An arginine in a loop was the landmark of this site on an isochorismatase family protein from Pseudomonadota, with further arginines on the helices around it. The effects described here come from computed structures and interfaces, and none was confirmed by experiment.

Target sequence: MAPLLRPEDCCILLIDPVKRNLARTHIDDNDRQALMSRHALVERAAQTLHVPKFFAIYREIEDRREWIARPCEPAHPRIYVLGNSGSLWADSGIGVALAQIGRACLVLCGFWLDGNVTFAALNALADGFDVFVLLDACPSSDRFSESPAINRLLQAGVVPLTTTQMVREWAEAVPDEHERSTLLDLLK

Starting minibinder: SIIEKILRKLSNEELEKLISALYIILDTYEIKALKNKGDKEIENMIEFLFDVIDIMYKILEERQ

Modelled complex:
């Protein structure tokens, strides 16, 4: 039986979590609300348990209002910008930064399942991470790309989860009852 | 403003905790805004929350 995810083993990588991408999804407004709630849940759960959060974005974000999952650390945010080469791993330094944290598990959330989420997953696997993807928080760029992207990730050995499943696994691993209760309250 | 004067009395740690708390409230209102497009009270609350957060980041930046 594969072990449960533990928060002390995890880093979270949030990929391009911005309103421009939310607006470009092919889903209706109810589903957009749910997607925003899942991104907020991921951010809050990681904050509660002090799981390192990394943000990868295509371009500098000048307007704080553009974020849907937010870097809250005013002094030392872990924000990595994709360079003109188009290669997140090669140009941004994110792979080196993730390796320096020294955690074995990388959990992926964001845009797009068939794009930078897949690229980050495959690069992280090559770097030796155990890679997890929050499928309910990673929309595909179009509806026909979803199934091929999922199959590619599974073939590579990426573990699919939902946001709720991650939170429940973390809660099971946390020994402190107050932290566990706080974490499970986020699901309500 | 009176809000800014009050906020300047807080430590950096207190400001950072308050920013985190206000973002939780802001997330709720931004999700509500998707369901209630054009609702003036929701839009006004979002604007107010960002204005307050922006003041706190300004204060933190000045103290660096």
């Amino acid at each position: 039986m594969a072990p449960l995810l533990r928060p002390e083993d995890c880093c979270i990588l949030l990929i391009d979590p911005v309103k421009r991408n939310l607006a470009r999804t092919h889903i209706d407004d109810n589903d957009r609300q749910a997607l925003m709630s899942r991104h907020a849940l991921v951010e809050r759960a990681a904050q509660t348990l002090h799981v390192p959060k990394f943000f990868a974005i295509y371009r500098e974000i000048e307007d704080r209002r553009e974020w849907i999952a937010r870097p809250c650390e005013p002094a030392h945010p872990r924000i990595y910008v994709l360079g003109n080469s188009g290669s997140l791993w090669a140009d941004s330094g994110i792979g080196v930064a993730l390796a320096q944290i020294g955690r074995a598990c990388l959990v992926l959330c964001g845009f797009w399942l068939d794009g930078n989420v897949t690229f980050a997953a495959l690069n992280a696997l090559a770097d030796g991470f155990d890679v997890f993807v929050l499928l309910d928080a990673c929309p595909s760029s179009d509806r026909f790309s979803e199934s091929p992207a999922i199959n590619r990730l599974l073939q590579a050995g990426v573990v699919p989860l939902t946001t709720t499943q991650m939170v429940r696994e973390w809660a099971e691993a946390v020994p402190d009852e107050h932290e566990r209760s706080t974490l499970l309250d986020l699901l309500k | 403003s009176i809000i800014e004067k009050i906020l300047r009395k807080l430590s950096n740690e207190e400001l950072e905790k308050l920013i985190s708390a206000l973002y939780i409230i802001l997330d709720t209102y931004e999700i509500k805004a998707l369901k209630n497009k054009g609702d003036k009270e929701i839009e006004n609350m979002i604007e107010f929350l960002f204005d307050v957060i922006d003041i706190m980041y300004k204060i933190l930046e000045e103290r660096q």

That arginine, the target's Arg70, met Tyr23, Asp27 and Glu30 on the binder's second helix, while the third helix faced the target's Arg64 and Arg65. Each candidate was compared with the reference, the best design up to that point.

## Candidate 1: positions 31 and 37

Ile31→Lys + Lys37→Leu was predicted to weaken binding. The binder's Ile31 had rested against the target's Gln33, Met36 and Ser37, and Lys37 had paired with the target's Asp29. The candidate could not be placed reliably, perhaps because it put charge into a packing site and removed it from an ion pair.

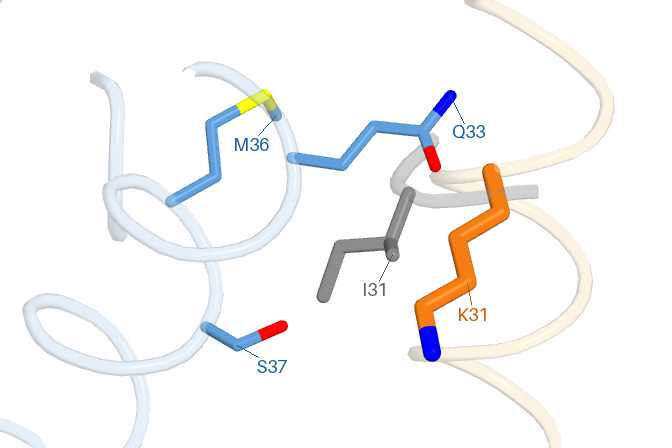
Ile31→Lys beside Gln33, Met36 and Ser37, with the old side chain gray, the new one orange and target residues blue. In every panel, a dashed line is a polar contact in that particular model; the text counts only contacts that most of the models share.

## Candidate 2: positions 27 and 47

With Asp27→Gly + Glu47→Tyr, predicted affinity decreased sharply. Asp27 had formed salt bridges with the target's Arg44 and Arg70, and Glu47 with Arg65. Both charges disappeared, and glycine also tends to destabilize helices, but no dependable pose emerged to tell these effects apart.

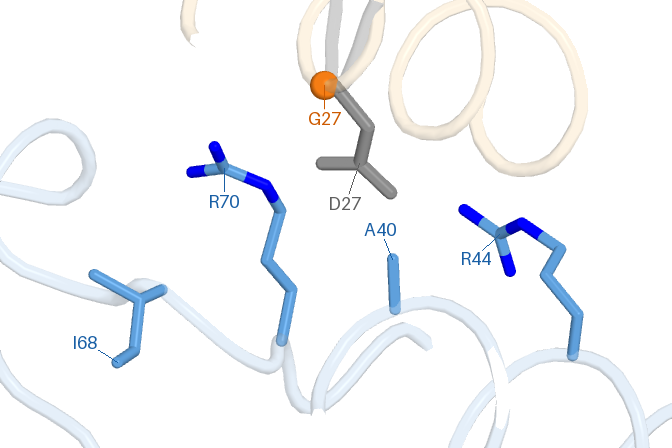
Asp27→Gly, overlaid on the reference pose, near the target's Ala40, Arg44 and Arg70.

## Candidate 3: positions 16, 37, 54 and 57

The candidate bearing Glu16→Gly + Lys37→Val + Asp54→Glu + Tyr57→Gln was predicted to bind more weakly. Glu16 and Tyr57 had leaned on the target's Pro74, while Lys37 and Asp54 had made salt bridges. Lost packing or charge pairing may have mattered, although the new placement was uncertain.

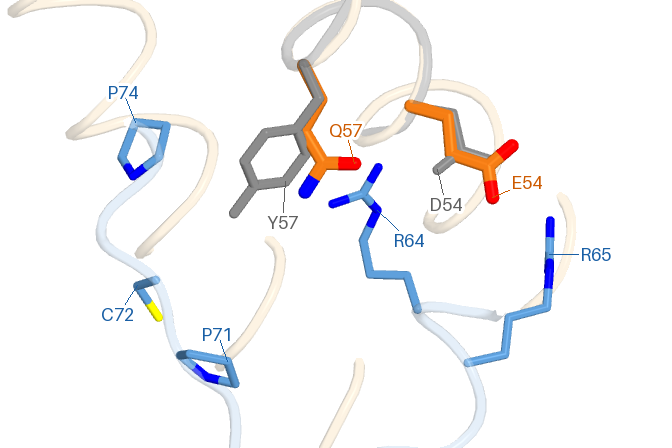
Asp54→Glu and Tyr57→Gln, overlaid on the reference pose, near the target's Arg64, Arg65 and Pro74.

## Candidate 4: positions 24, 27, 34 and 50

Ile24→Phe + Asp27→Asn + Leu34→Phe + Phe50→Asp was predicted to strengthen binding greatly, and this became the reference. Asn27 gave up aspartate's salt bridges but hydrogen-bonded to the backbone of the target's Arg70. Asp50, replacing a ring that had lain against Arg65, now paired with Arg70's charge. Phe24 kept the contact with Arg44, and Phe34 extended leucine's packing on Arg32, Gln33 and Met36 to Asp29.

The target's Arg65 also changed partners, leaving the binder's Asp51 and Asp54 for Glu30 and Glu43. Engaging both the backbone and the charge of Arg70 plausibly helped, but no mutation could be credited alone.

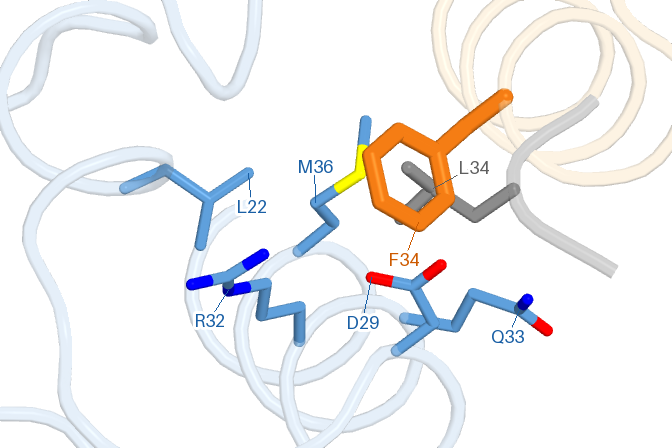
Leu34→Phe beside the target's Asp29, Arg32, Gln33 and Met36.

## Candidate 5: positions 26, 30, 31 and 37

Leu26→Val + Glu30→Leu + Ile31→Ser + Lys37→Gln brought a large decrease in predicted affinity. Glu30 had bridged the target's Lys19, Arg65 and Arg70, whereas leucine found no lasting partner. Val26 lost leucine's hold on Arg70, the binder shifted, and Asn27's hydrogen bond vanished. Removing an acid from this basic cluster was a likely contributor.

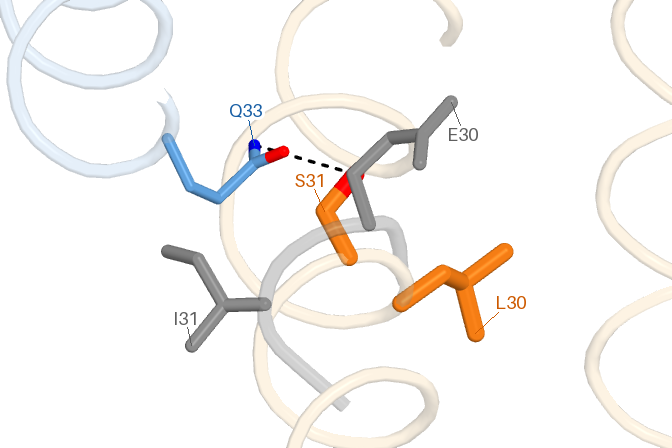
Glu30→Leu and Ile31→Ser with the target's Gln33, the old binder overlaid on the new pose.

## Candidate 6: positions 24, 27, 30 and 54

Phe24→Tyr + Asn27→Asp + Glu30→Arg + Asp54→Asn was predicted to weaken binding severely. No trustworthy pose was found. Arginine at the binder's position 30 would face the positive charges that glutamate had attracted, and Asn54 could not preserve the salt bridge to the target's Arg64.

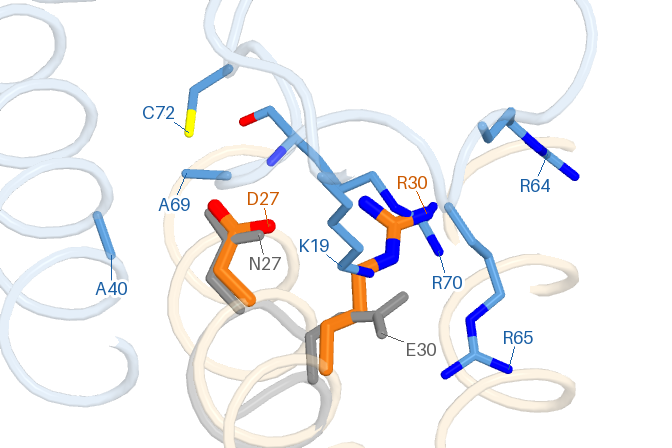
Asn27→Asp and Glu30→Arg, overlaid on the reference pose, near the target's Lys19, Arg65 and Arg70.

## Candidate 7: positions 20 and 35

With Ser20→Met + Lys35→Ala, the binder was predicted to bind more tightly, and both mutations were carried forward. Serine had only grazed the target's Arg44 and Gln47, while the longer methionine settled against Gln47 and Pro74. Ala35 surrendered most of lysine's contact with Gln33, so the added packing at position 20 seemed the likelier cause.

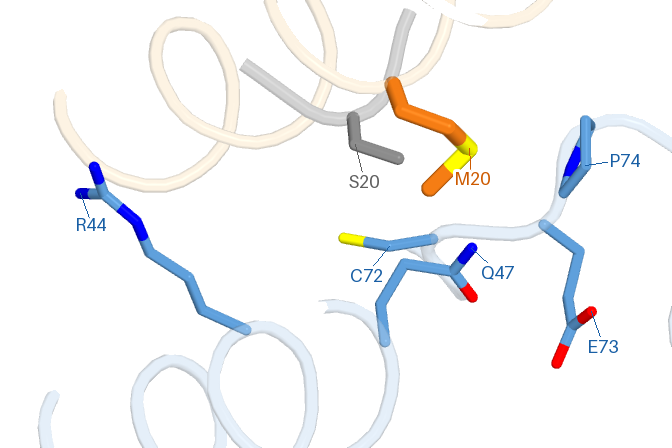
Ser20→Met near the target's Arg44, Gln47 and Pro74.

## Candidate 8: positions 16, 20, 34 and 50

Predicted affinity decreased with Glu16→Leu + Met20→Leu + Phe34→Tyr + Asp50→Pro. Neither new leucine kept its predecessor's contact with the target's Pro74, and Tyr34 no longer packed against Asp29. Pro50 forfeited salt bridges to Arg64 and Arg70 and may also have strained the binder's third helix.

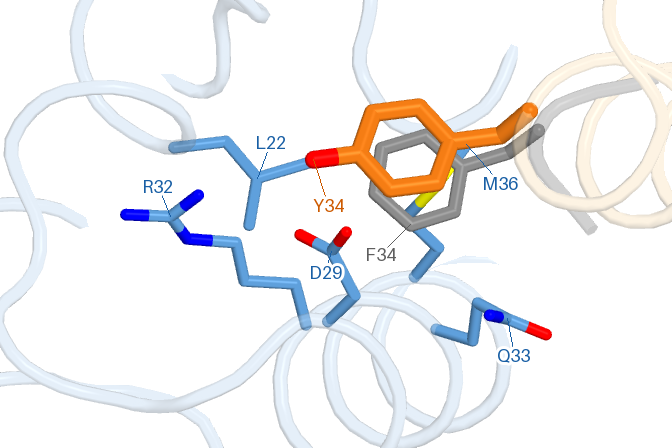
Phe34→Tyr beside the target's Asp29, Arg32, Gln33 and Met36.

## Candidate 9: positions 16, 24, 27 and 30

Glu16→Leu + Phe24→Val + Asn27→Leu + Glu30→Gln gave a candidate predicted to bind far more weakly. Its position on the target remained unresolved. Leucine's side chain cannot donate Asn27's hydrogen bond, glutamine lacks Glu30's charge, and valine was probably too small to span the target's Arg44, Gln47 and Cys72 as Phe24 had.

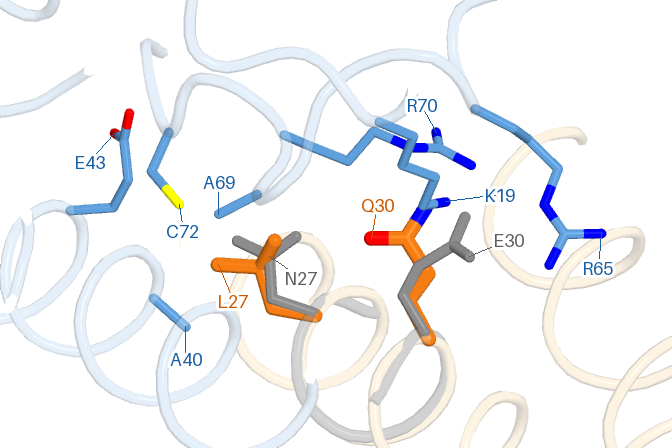
Asn27→Leu and Glu30→Gln, overlaid on the reference pose, near the target's Lys19, Arg65, Ala69 and Arg70.

## Candidate 10: positions 34 and 46

For Phe34→Arg + Ile46→Glu, predicted affinity decreased steeply. Phe34 had covered the target's patch around Arg32 and Met36, and Ile46 had lain against Arg65. The pose became unreliable, suggesting that at least one of these places needed nonpolar packing more than charge.

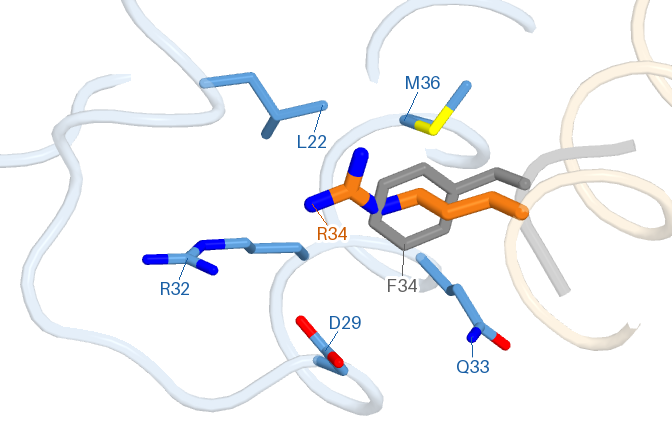
Phe34→Arg near the target's Asp29, Arg32, Gln33 and Met36.

## Candidate 11: positions 24 and 43

Phe24→Tyr + Glu43→Lys was predicted to weaken binding. Tyr24 held on to the target's Arg44 but lost Gln47 and Cys72. Lys43 abandoned glutamate's salt bridge with Arg65, which also parted from the binder's Glu30 and Ile46. Charge reversal may have driven that arginine away.

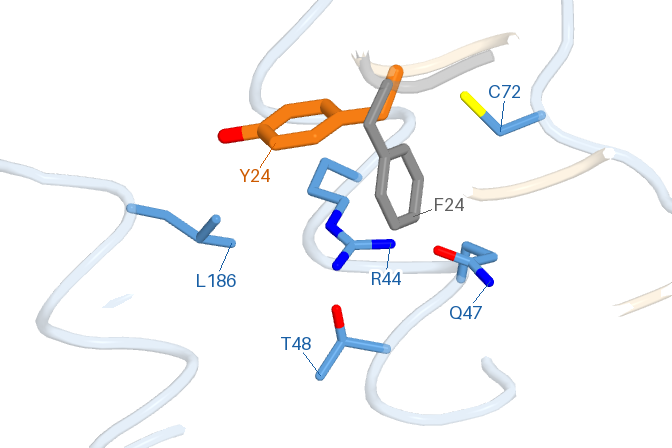
Phe24→Tyr near the target's Arg44, Gln47 and Cys72.

## Candidate 12: positions 23, 26, 50 and 54

Tyr23→Lys + Leu26→Arg + Asp50→Glu + Asp54→Gln was predicted to weaken binding drastically. Tyr23 and Leu26 had both nestled against the target's Arg70, where positive replacements would probably be repelled. Gln54 also removed an acid from beside Arg64. The prediction offered no clear arrangement to confirm either reading.

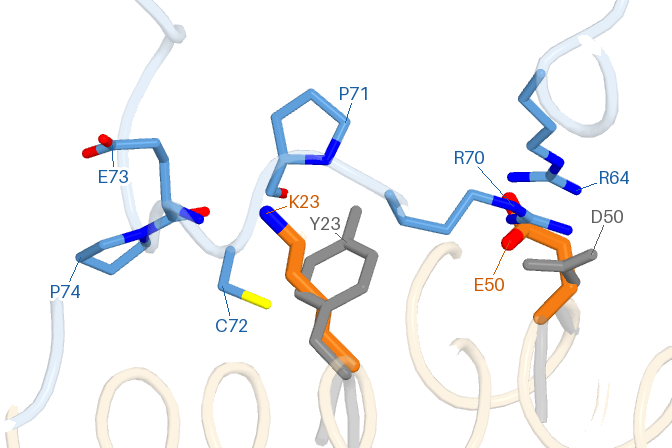
Tyr23→Lys and Asp50→Glu, overlaid on the reference pose, near the target's Arg64, Arg70 and Cys72.

## Candidate 13: positions 16, 27, 34 and 37

With Glu16→Met + Asn27→Lys + Phe34→Ile + Lys37→His, the design was predicted to bind more weakly. Met16 and Ile34 kept their predecessors' partners, and His37 reached the target's Asp29 through a hydrogen bond instead of a salt bridge. Lys27, however, bonded to the backbone of Ile68 rather than Arg70. The binder moved and Leu26 left Arg70, possibly because the longer, charged side chain fitted poorly.

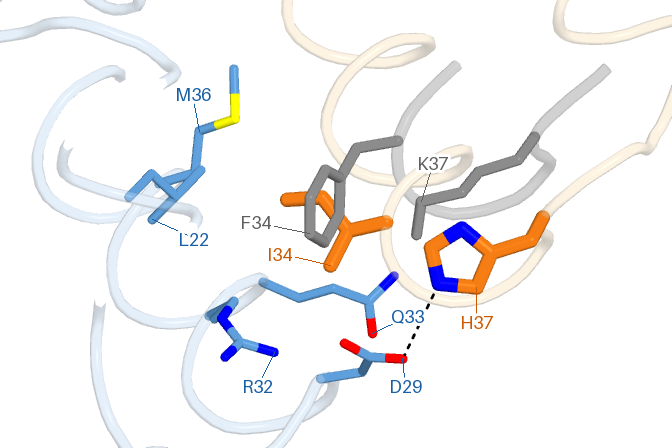
Phe34→Ile and Lys37→His near the target's Asp29, Arg32, Gln33 and Met36.

## Candidate 14: positions 23 and 53

Predicted affinity increased with Tyr23→Phe + Ile53→Val, which became the reference. Phe23 retained tyrosine's packing on the target's Arg70 and Cys72 and added Arg64. Val53 merely brushed Arg64, where isoleucine had made no consistent contact, and the backbone hydrogen bond between Asp50 and Arg64 appeared. Shedding the hydroxyl may have let the ring sit more snugly, though the mutations were not separated.

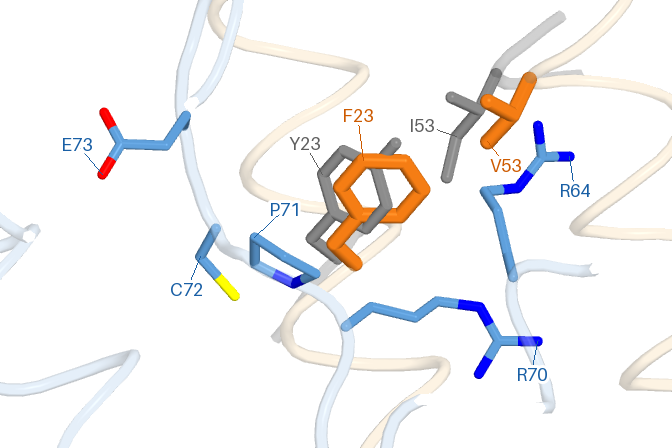
Tyr23→Phe and Ile53→Val near the target's Arg64, Arg70 and Cys72.

## Candidate 15: positions 43 and 50

Glu43→Asp + Asp50→Glu left predicted affinity essentially unchanged, and the reference stood. The shorter Asp43 scarcely reached the target's Arg65, while Glu50 preserved the salt bridges to Arg64 and Arg70 and added packing on Arg64. These effects may have cancelled, or both may have been minor.

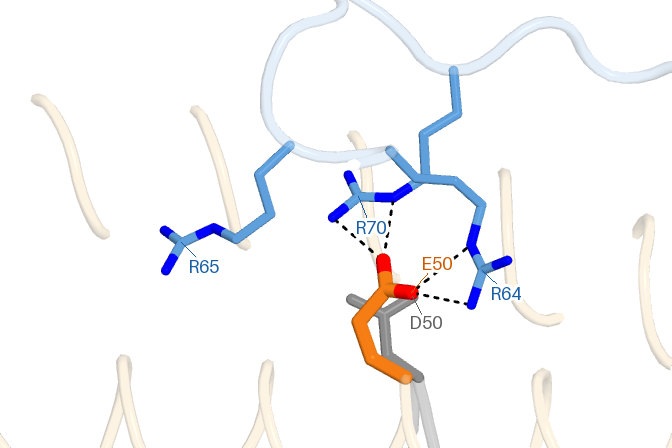
Asp50→Glu among the target's Arg64, Arg65 and Arg70.

## What the target preferred

Candidate 14, which also carried the mutations of candidates 4 and 7, was the best overall. It had a confidently modelled interface and was predicted to bind far more tightly than the starting design.

Final sequence: SIIEKILRKLSNEELEKLIMALFFILNTYEIKAFANKGDKEIENMIEFLDDVVDIMYKILEERQ

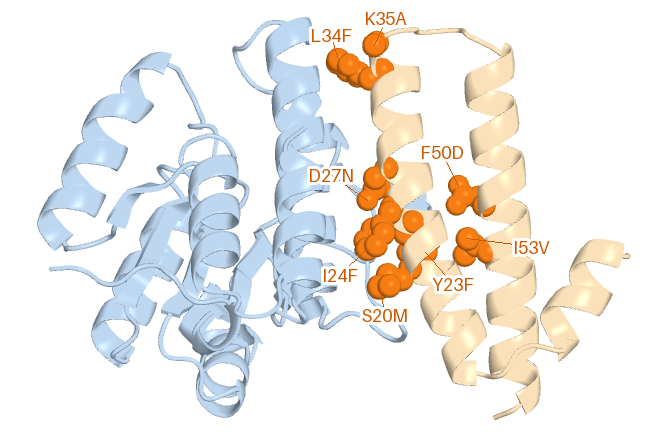
The final complex, with the target pale blue, the binder pale orange and side chains that differ from the start as orange spheres.

The predictions favored surrounding the target's Arg70 with complementary binder groups: Phe23 and Leu26 for packing, Asn27 for its backbone, and acids at positions 30 and 50 for its charge. Position 50 appeared to accept aspartate or glutamate, whereas every candidate that replaced Glu30 fared much worse. Glu43 and Asp54 supplied further partners for the target's Arg65 and Arg64.

Around this core, the models favored nonpolar side chains on the binder: Met20 and Phe24 near the target's Gln47, Ile31 and Phe34 against Met36, and Ile46 against Arg65. They disfavored candidates that put positive charge beside the arginines, made packing positions charged, or placed glycine or proline in the contacting helices. Because mutations always came in groups, these preferences remained inferences from shared patterns.